A leucine at the start of a short helix sat in the middle of this site on the SgrAlc control protein from Pseudomonadota, with a second leucine beside it and more hydrophobic side chains nearby. The structures and effects below all came from prediction, so real binding may differ.

Target sequence, possibly a single domain: MGPTSNFGPVIRSLRQRQRWSQERLAELANLNRTYVGEIERGDVVPSLLTAHKLAVALQTPLSVLIARCEHRATACGSGKPAGN

Starting design, an 83-residue helical minibinder: MSLEELFERRFEEFMRENEEEIRRAVEELGGGSYEDFRRRMRRLLRRLVGSEEDLREIEELIASQSIEEFVRVMLFFIRMAEQ

In silico complex, binder last:
Amino acid sequence: MGPTSNFGPVIRSLRQRQRWSQERLAELANLNRTYVGEIERGDVVPSLLTAHKLAVALQTPLSVLIARCEHRATACGSGKPAGN
Amino acid sequence: MSLEELFERRFEEFMRENEEEIRRAVEELGGGSYEDFRRRMRRLLRRLVGSEEDLREIEELIASQSIEEFVRVMLFFIRMAEQ
């Protein structure tokens, strides 16, 4: 899968750097926690508006999130798959 | 006016005001033909607009970025939606 499959892992990585739970990110983004988990795992494809809400919550421009997805080139995850 | 009519008016206005810059961005980013990009962009955005609030959020997202950055984001989500 190309760069588009990296969106969830990139979100998870950024959340984990902040040491936030999925609940905290969901609260900040005004999203359902279960939905955030599904997005991070790649179980659902987020809408543009959902992605924007996540970007705002993470204080990272959406274009920068996209660039990170494009630079990851591989399907490697957040780097802490067992812990969340 | 209906939500459909409002969306179409705002979409056409945005495209008209930024056409040359969007055309350049699509070419530079390898996005294919401008007409294909325009059609796919309209389709993707229309699907997201269930209320005037959704339209305002889209416009805020657009305003927060350069046109080139926005075209990059659009191409990414068009590709993601087509998978």

That central leucine was target Leu48. The binder's second and third helices covered it and its neighbor Leu49, while the fourth lay across target Thr4, Phe7, Leu62, Ser63 and Ile66. Each variant was built on the best design so far, called the reference here, which at first was the starting design. All edits were in the binder.

With leucine 48 to phenylalanine, predicted engagement of the target waned. The binder's leucine, in the second helix, had rested against target Leu48 and Leu49. The ring kept both and added Ser47, and binder Leu61 picked up target Leu62. Extra contact evidently did not mean a better fit, perhaps because a rigid ring was awkward at the start of the target helix. The reference stood.

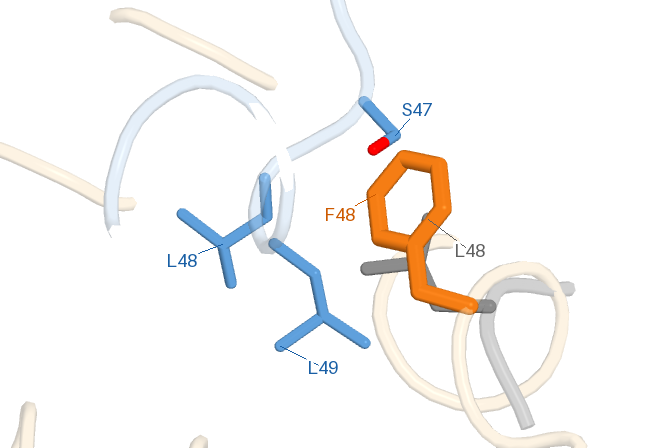
Leucine 48 to phenylalanine beside target Ser47, Leu48 and Leu49, with the old side chain in gray, the new one in orange and target residues in blue. Each close-up shows one of several predicted models, with close polar atoms joined by dashes; the description keeps to bonds found in a majority of the models.

For phenylalanine 77 to valine with glutamine 83 to lysine, the predicted verdict was strongly unfavorable. Phe77 had reached from the fourth helix to target Leu48, Ala51 and Leu62, whereas valine reached only Leu48. At the binder's tail, lysine lost the glutamine's hydrogen bond to target Thr4. A new contact from binder Val73 to target Ile66 did not compensate. Underfilling the hydrophobic patch seemed the likelier cause, though the edits were not separated, and both were dropped.

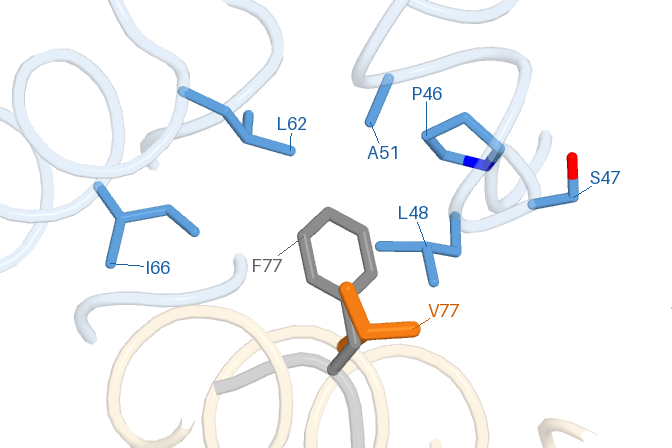
Phenylalanine 77 to valine, with target Leu48, Ala51 and Leu62.

The thing to know about glutamate 57 to glutamine was that it left the modelled interaction about the same. This third-helix glutamate had only grazed target Leu49, His52 and Lys53, and glutamine grazed the first two. The negative charge apparently contributed little, despite the nearby lysine. Glutamate stayed.

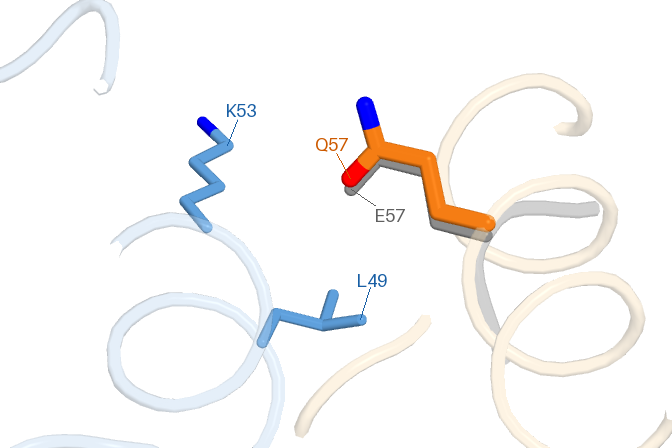
Glutamate 57 to glutamine near target Leu49 and Lys53.

Taken on its own, leucine 44 to lysine appeared to disfavor binding in the prediction. Leucine had leaned on target Leu48 from the second helix, while lysine found no lasting contact. A flexible, charged side chain was probably poor cover for that hydrophobic surface, and the edit was discarded.

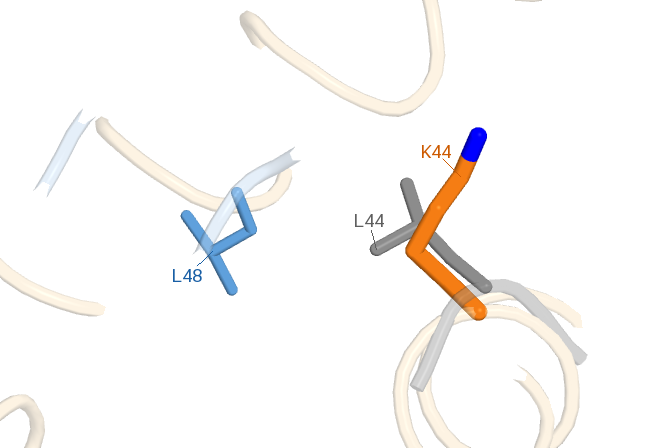
Leucine 44 to lysine, with target Leu48.

After phenylalanine 76 to tyrosine, computed engagement persisted essentially unchanged. The fourth-helix phenylalanine had touched target Pro3, Thr4, Phe7, Ile66 and Cys69, of which tyrosine retained Ile66 and Cys69. Binder Met80 also lost target Pro46, and binder Gln83 lost its hydrogen bond to Thr4. The contacts did not explain why this cost so little. Phenylalanine remained in the reference.

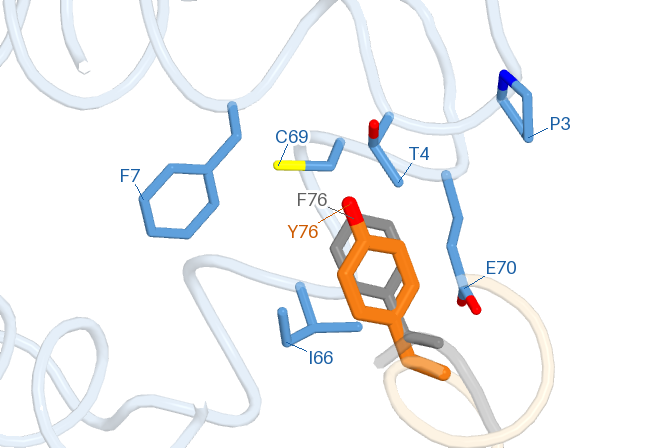
Phenylalanine 76 to tyrosine among target Pro3, Thr4, Phe7, Ile66 and Cys69.

Looking at glutamate 69 to proline, the predicted verdict was neutral. Glutamate had lain against target Ser63, which proline merely brushed. Proline often disrupts helices, but this position was near the beginning of the fourth, where it is more easily accommodated. The edit was not adopted.

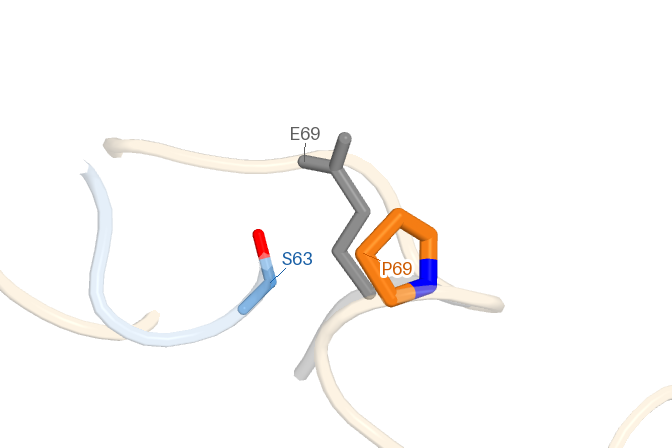
Glutamate 69 to proline next to target Ser63.

Combining leucine 44 to valine, valine 73 to alanine and methionine 80 to serine weakened the modelled interaction. Val44 fell short of target Leu48. In the fourth helix, Ala73 gave up valine's packing on target Leu62 and Ser63, and Ser80 kept target Thr4 but lost Val45 and Pro46. Shrinking all three probably removed too much hydrophobic contact, though no single edit could be blamed. None was kept.

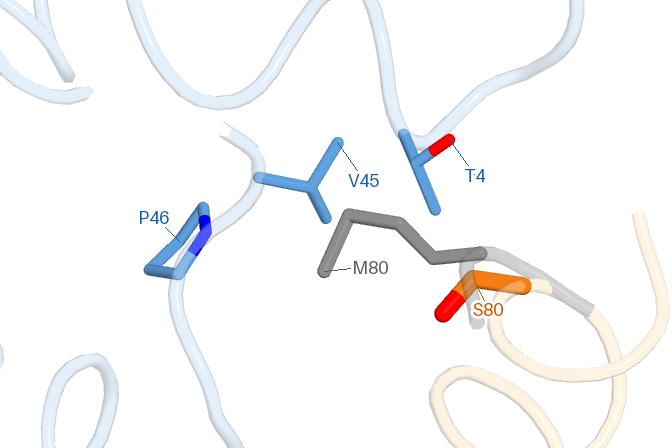
Methionine 80 to serine, with target Thr4, Val45 and Pro46.

Taken as a pair, leucine 44 to phenylalanine and phenylalanine 76 to isoleucine appeared to disfavor predicted binding. Phe44 met target Leu48 as leucine had. Ile76, however, lost the ring's broad footprint and only skimmed target Thr4, Ile66 and Glu70. The contact from binder Met80 to Pro46 and the bond from binder Gln83 to Thr4 also disappeared. Losing the aromatic ring at 76 was a plausible cause, but it was not isolated. The reference held.

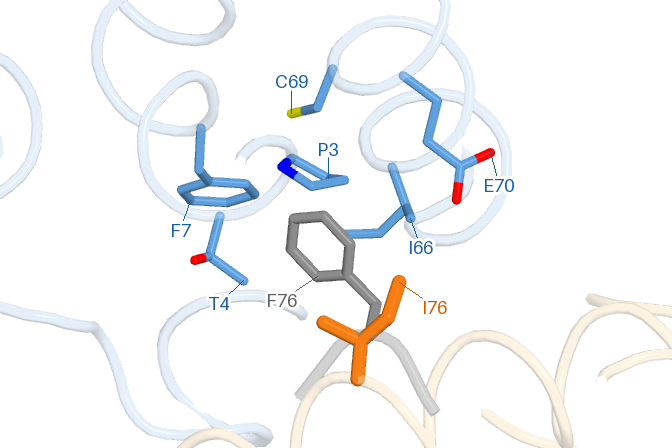
Phenylalanine 76 to isoleucine, with target Thr4, Phe7, Ile66 and Glu70.

With glutamine 65 to glutamate, predicted engagement intensified. From the loop before the fourth helix, glutamine had hardly reached target Ser63. Glutamate settled against that serine and hydrogen bonded to it and to the backbone of Leu62 and Ser63. Those residues began a target helix, where exposed backbone NH groups suit a carboxylate, which probably explained the closer fit. Binder Leu61 also gained target Leu62, while binder Gln83 lost its bond to Thr4. This variant became the reference.

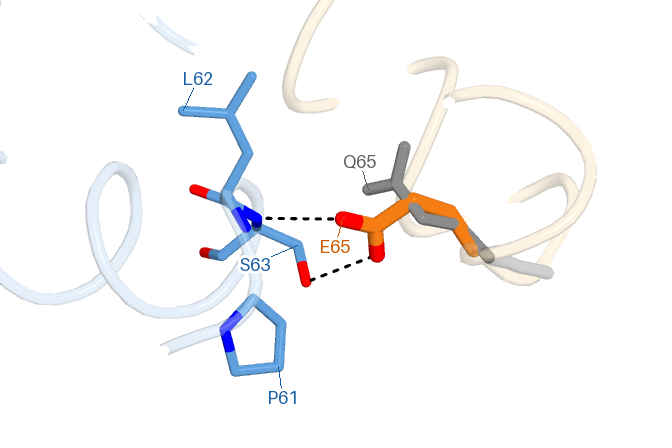
Glutamine 65 to glutamate beside target Pro61, Leu62 and Ser63.

For leucine 61 to methionine, the computed verdict was unfavorable. The third-helix leucine had bridged target Leu48, His52 and Leu62. Methionine missed Leu62, and binder Glu65 stopped packing against Ser63. The branched shape of leucine seemed to fill this space better than a flexible chain did, and leucine stayed.

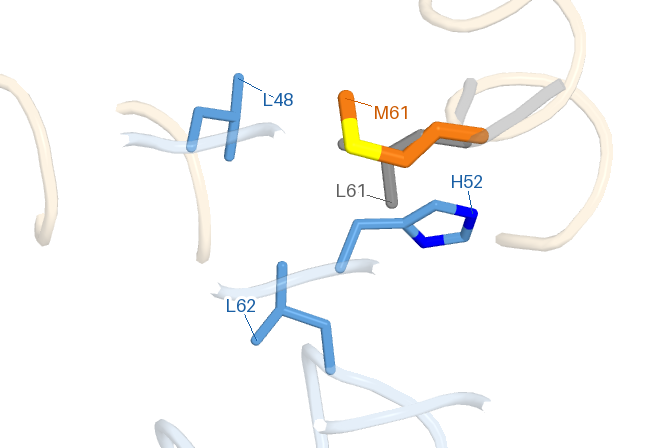
Leucine 61 to methionine, with target Leu48, His52 and Leu62.

The thing to know about glutamate 57 to methionine with methionine 80 to alanine was that the pair strengthened the predicted interaction. Where glutamate had made only glancing contact, Met57 lay against target Leu49 and Lys53, whose side chains both offer nonpolar surface. Ala80 kept target Thr4 and gave up Val45. The new packing at 57 was the more visible explanation, although the smaller residue at 80 might also have helped. Both edits entered the reference.

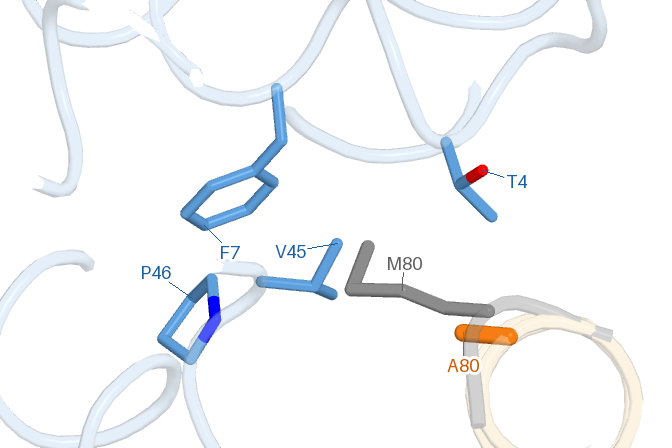
Methionine 80 to alanine near target Thr4, Phe7, Val45 and Pro46.

By itself, glutamate 65 to lysine appeared to disfavor modelled binding heavily. Lysine lost the hydrogen bonds to target Leu62 and Ser63 and scarcely touched either. Binder Glu69 came away from Ser63 too, though binder Val73 gained target Ile66. A positive charge was probably unwelcome at the partially positive start of a helix. The edit was rejected.

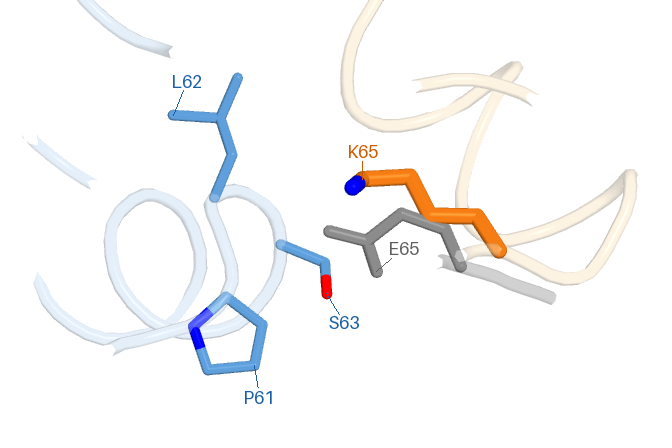
Glutamate 65 to lysine, with target Pro61, Leu62 and Ser63.

After leucine 45 to aspartate, predicted engagement waned sharply. This second-helix leucine had only brushed target Leu48, and aspartate made no stable contact, but the effects spread along the third helix. Binder Glu53 replaced Asp54 against target Leu49, Met57 shifted from target Lys53 to Leu48, and Leu61 lost target Leu48. This suggested that Leu45 supported the binder's own core, where a charge would disturb helix packing. The reference was retained.

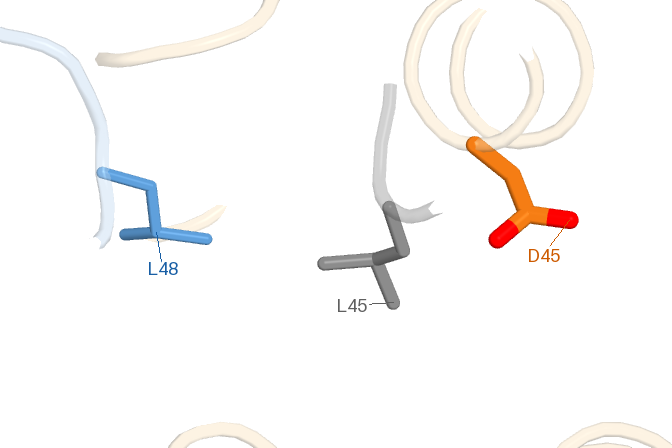
Leucine 45 to aspartate near target Leu48.

Looking at leucine 48 to glutamate, isoleucine 58 to valine and glutamate 69 to glycine together, the predicted verdict was favorable. Binder Glu48 still packed against target Leu48 and Leu49 and now hydrogen bonded to their backbone, placing a carboxylate at the start of another target helix. Val58, in the third helix, grazed Leu49 just as isoleucine had in the reference. Gly69 largely let go of target Ser63, and binder Met74 gained target Leu48. The backbone bonds were an appealing explanation, but credit belonged to the set, and all three were carried forward.

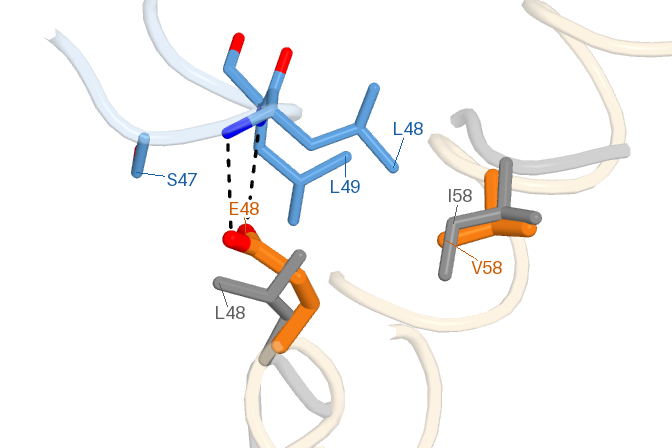
Leucine 48 to glutamate and isoleucine 58 to valine, with target Ser47, Leu48 and Leu49.

Changing aspartate 54 to glutamine left the computed interaction much as it was. Both side chains rested on target Leu49 from the third helix, so the contact seemed to need neither the charge nor a precise length. Aspartate stayed.

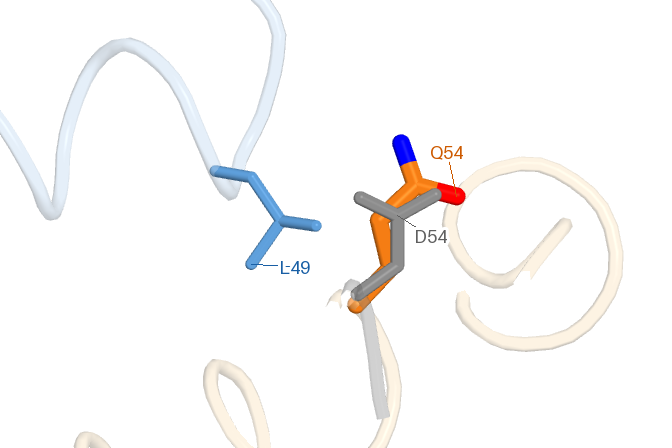
Aspartate 54 to glutamine against target Leu49.

Taken on its own, glutamate 65 to leucine appeared binding-neutral in the prediction. Leucine could not form the hydrogen bonds to target Leu62 and Ser63, but it still packed on Ser63, and binder Val58 closed in on target Leu49. Snug nonpolar contact could apparently substitute for those bonds in this background. The reference kept glutamate.

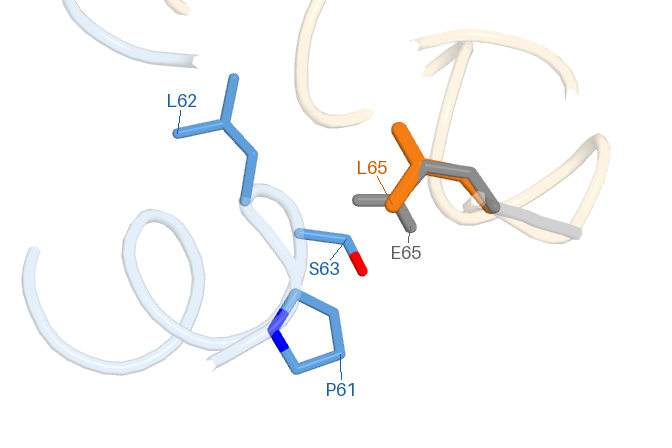
Glutamate 65 to leucine, with target Pro61, Leu62 and Ser63.

With glutamate 48 to phenylalanine, glutamate 65 to alanine and methionine 74 to glutamine, modelled engagement fell steeply. Phe48 touched target Ser47, Leu48 and Leu49 but made no backbone bonds. Ala65 offered neither hydrogen bonds nor real packing at target Ser63, and Gln74, in the fourth helix, drew back from target Leu48. Binder Arg72 gained target Ala67 and Glu70, while binder Ala80 lost Thr4. Loosening the hold on both helix starts probably hurt, though the shares could not be separated. All three edits were dropped.

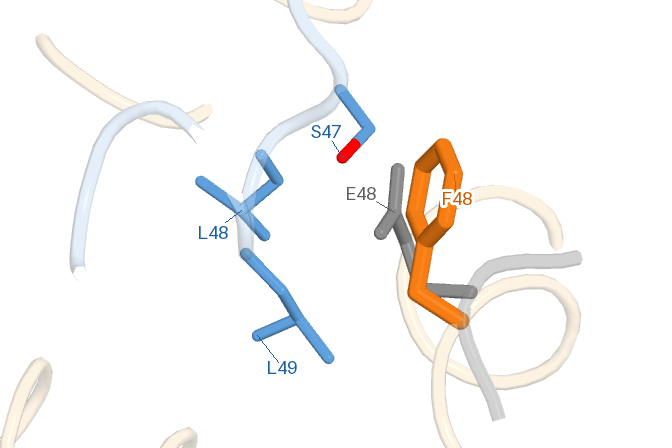
Glutamate 48 to phenylalanine beside target Ser47, Leu48 and Leu49.

For valine 58 to isoleucine, phenylalanine 77 to arginine and alanine 80 to isoleucine, the predicted verdict was unfavorable. Position 58 still only skimmed target Leu49. Arg77 kept target Ser47 and Leu48 and hydrogen bonded to the backbone of Pro46, but lost Ala51. Ile80 added target Val45 to Thr4. Putting a charge into a hydrophobic patch may have outweighed the new contacts, although bulk at 80 could also have contributed. The reference stood.

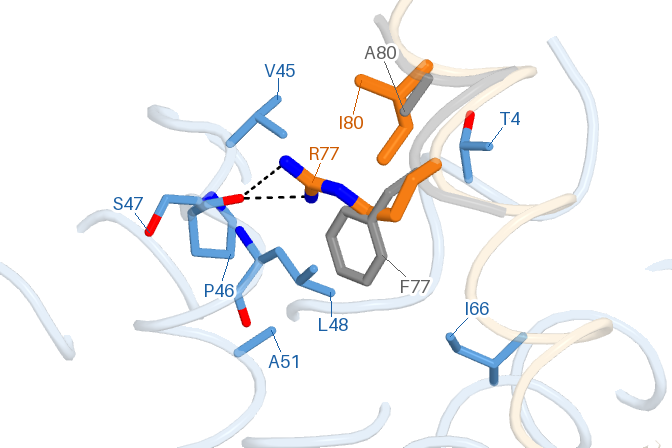
Phenylalanine 77 to arginine and alanine 80 to isoleucine, with target Thr4, Val45, Pro46, Leu48 and Ala51.

The best design overall carried leucine 48 to glutamate, glutamate 57 to methionine, isoleucine 58 to valine, glutamine 65 to glutamate, glutamate 69 to glycine and methionine 80 to alanine. It was predicted to bind far better than the start, with a confidently modelled interface.

Final sequence: MSLEELFERRFEEFMRENEEEIRRAVEELGGGSYEDFRRRMRRLLRREVGSEEDLRMVEELIASESIEGFVRVMLFFIRAAEQ

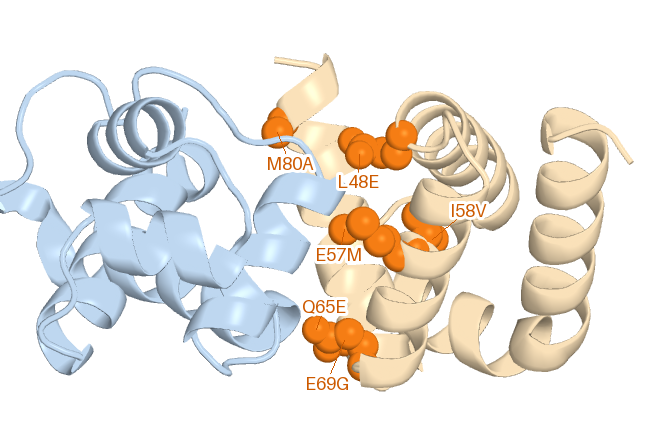
The whole final complex, with the target in pale blue, the binder in pale orange and side chains that differ from the start as orange spheres.

For this target, the predictions favored a hydrophobic center flanked by acidic side chains at the starts of two target helices. Binder Glu48 met the backbone of target Leu48 and Leu49, though it was only introduced alongside other edits. Binder Glu65 met Leu62 and Ser63, where leucine served about equally well. The center was carried by binder Leu61, Val73, Met74 and Phe77 over target Leu48, Ala51, Leu62 and Ile66, with an aromatic ring at 76 against Ile66 and Cys69. At the edges, the best design had Met57 on target Leu49 and Lys53, a small Ala80 on Thr4, and Arg72 in a salt bridge with Glu70. Positions 54 and 69 seemed tolerant.

The predictions argued against lysine at 65 or 44, aspartate at 45, phenylalanine at 48 and methionine at 61. Less directly, since those edits came in combinations, they also discouraged shrinking 73 or giving up the aromatic rings at 76 and 77.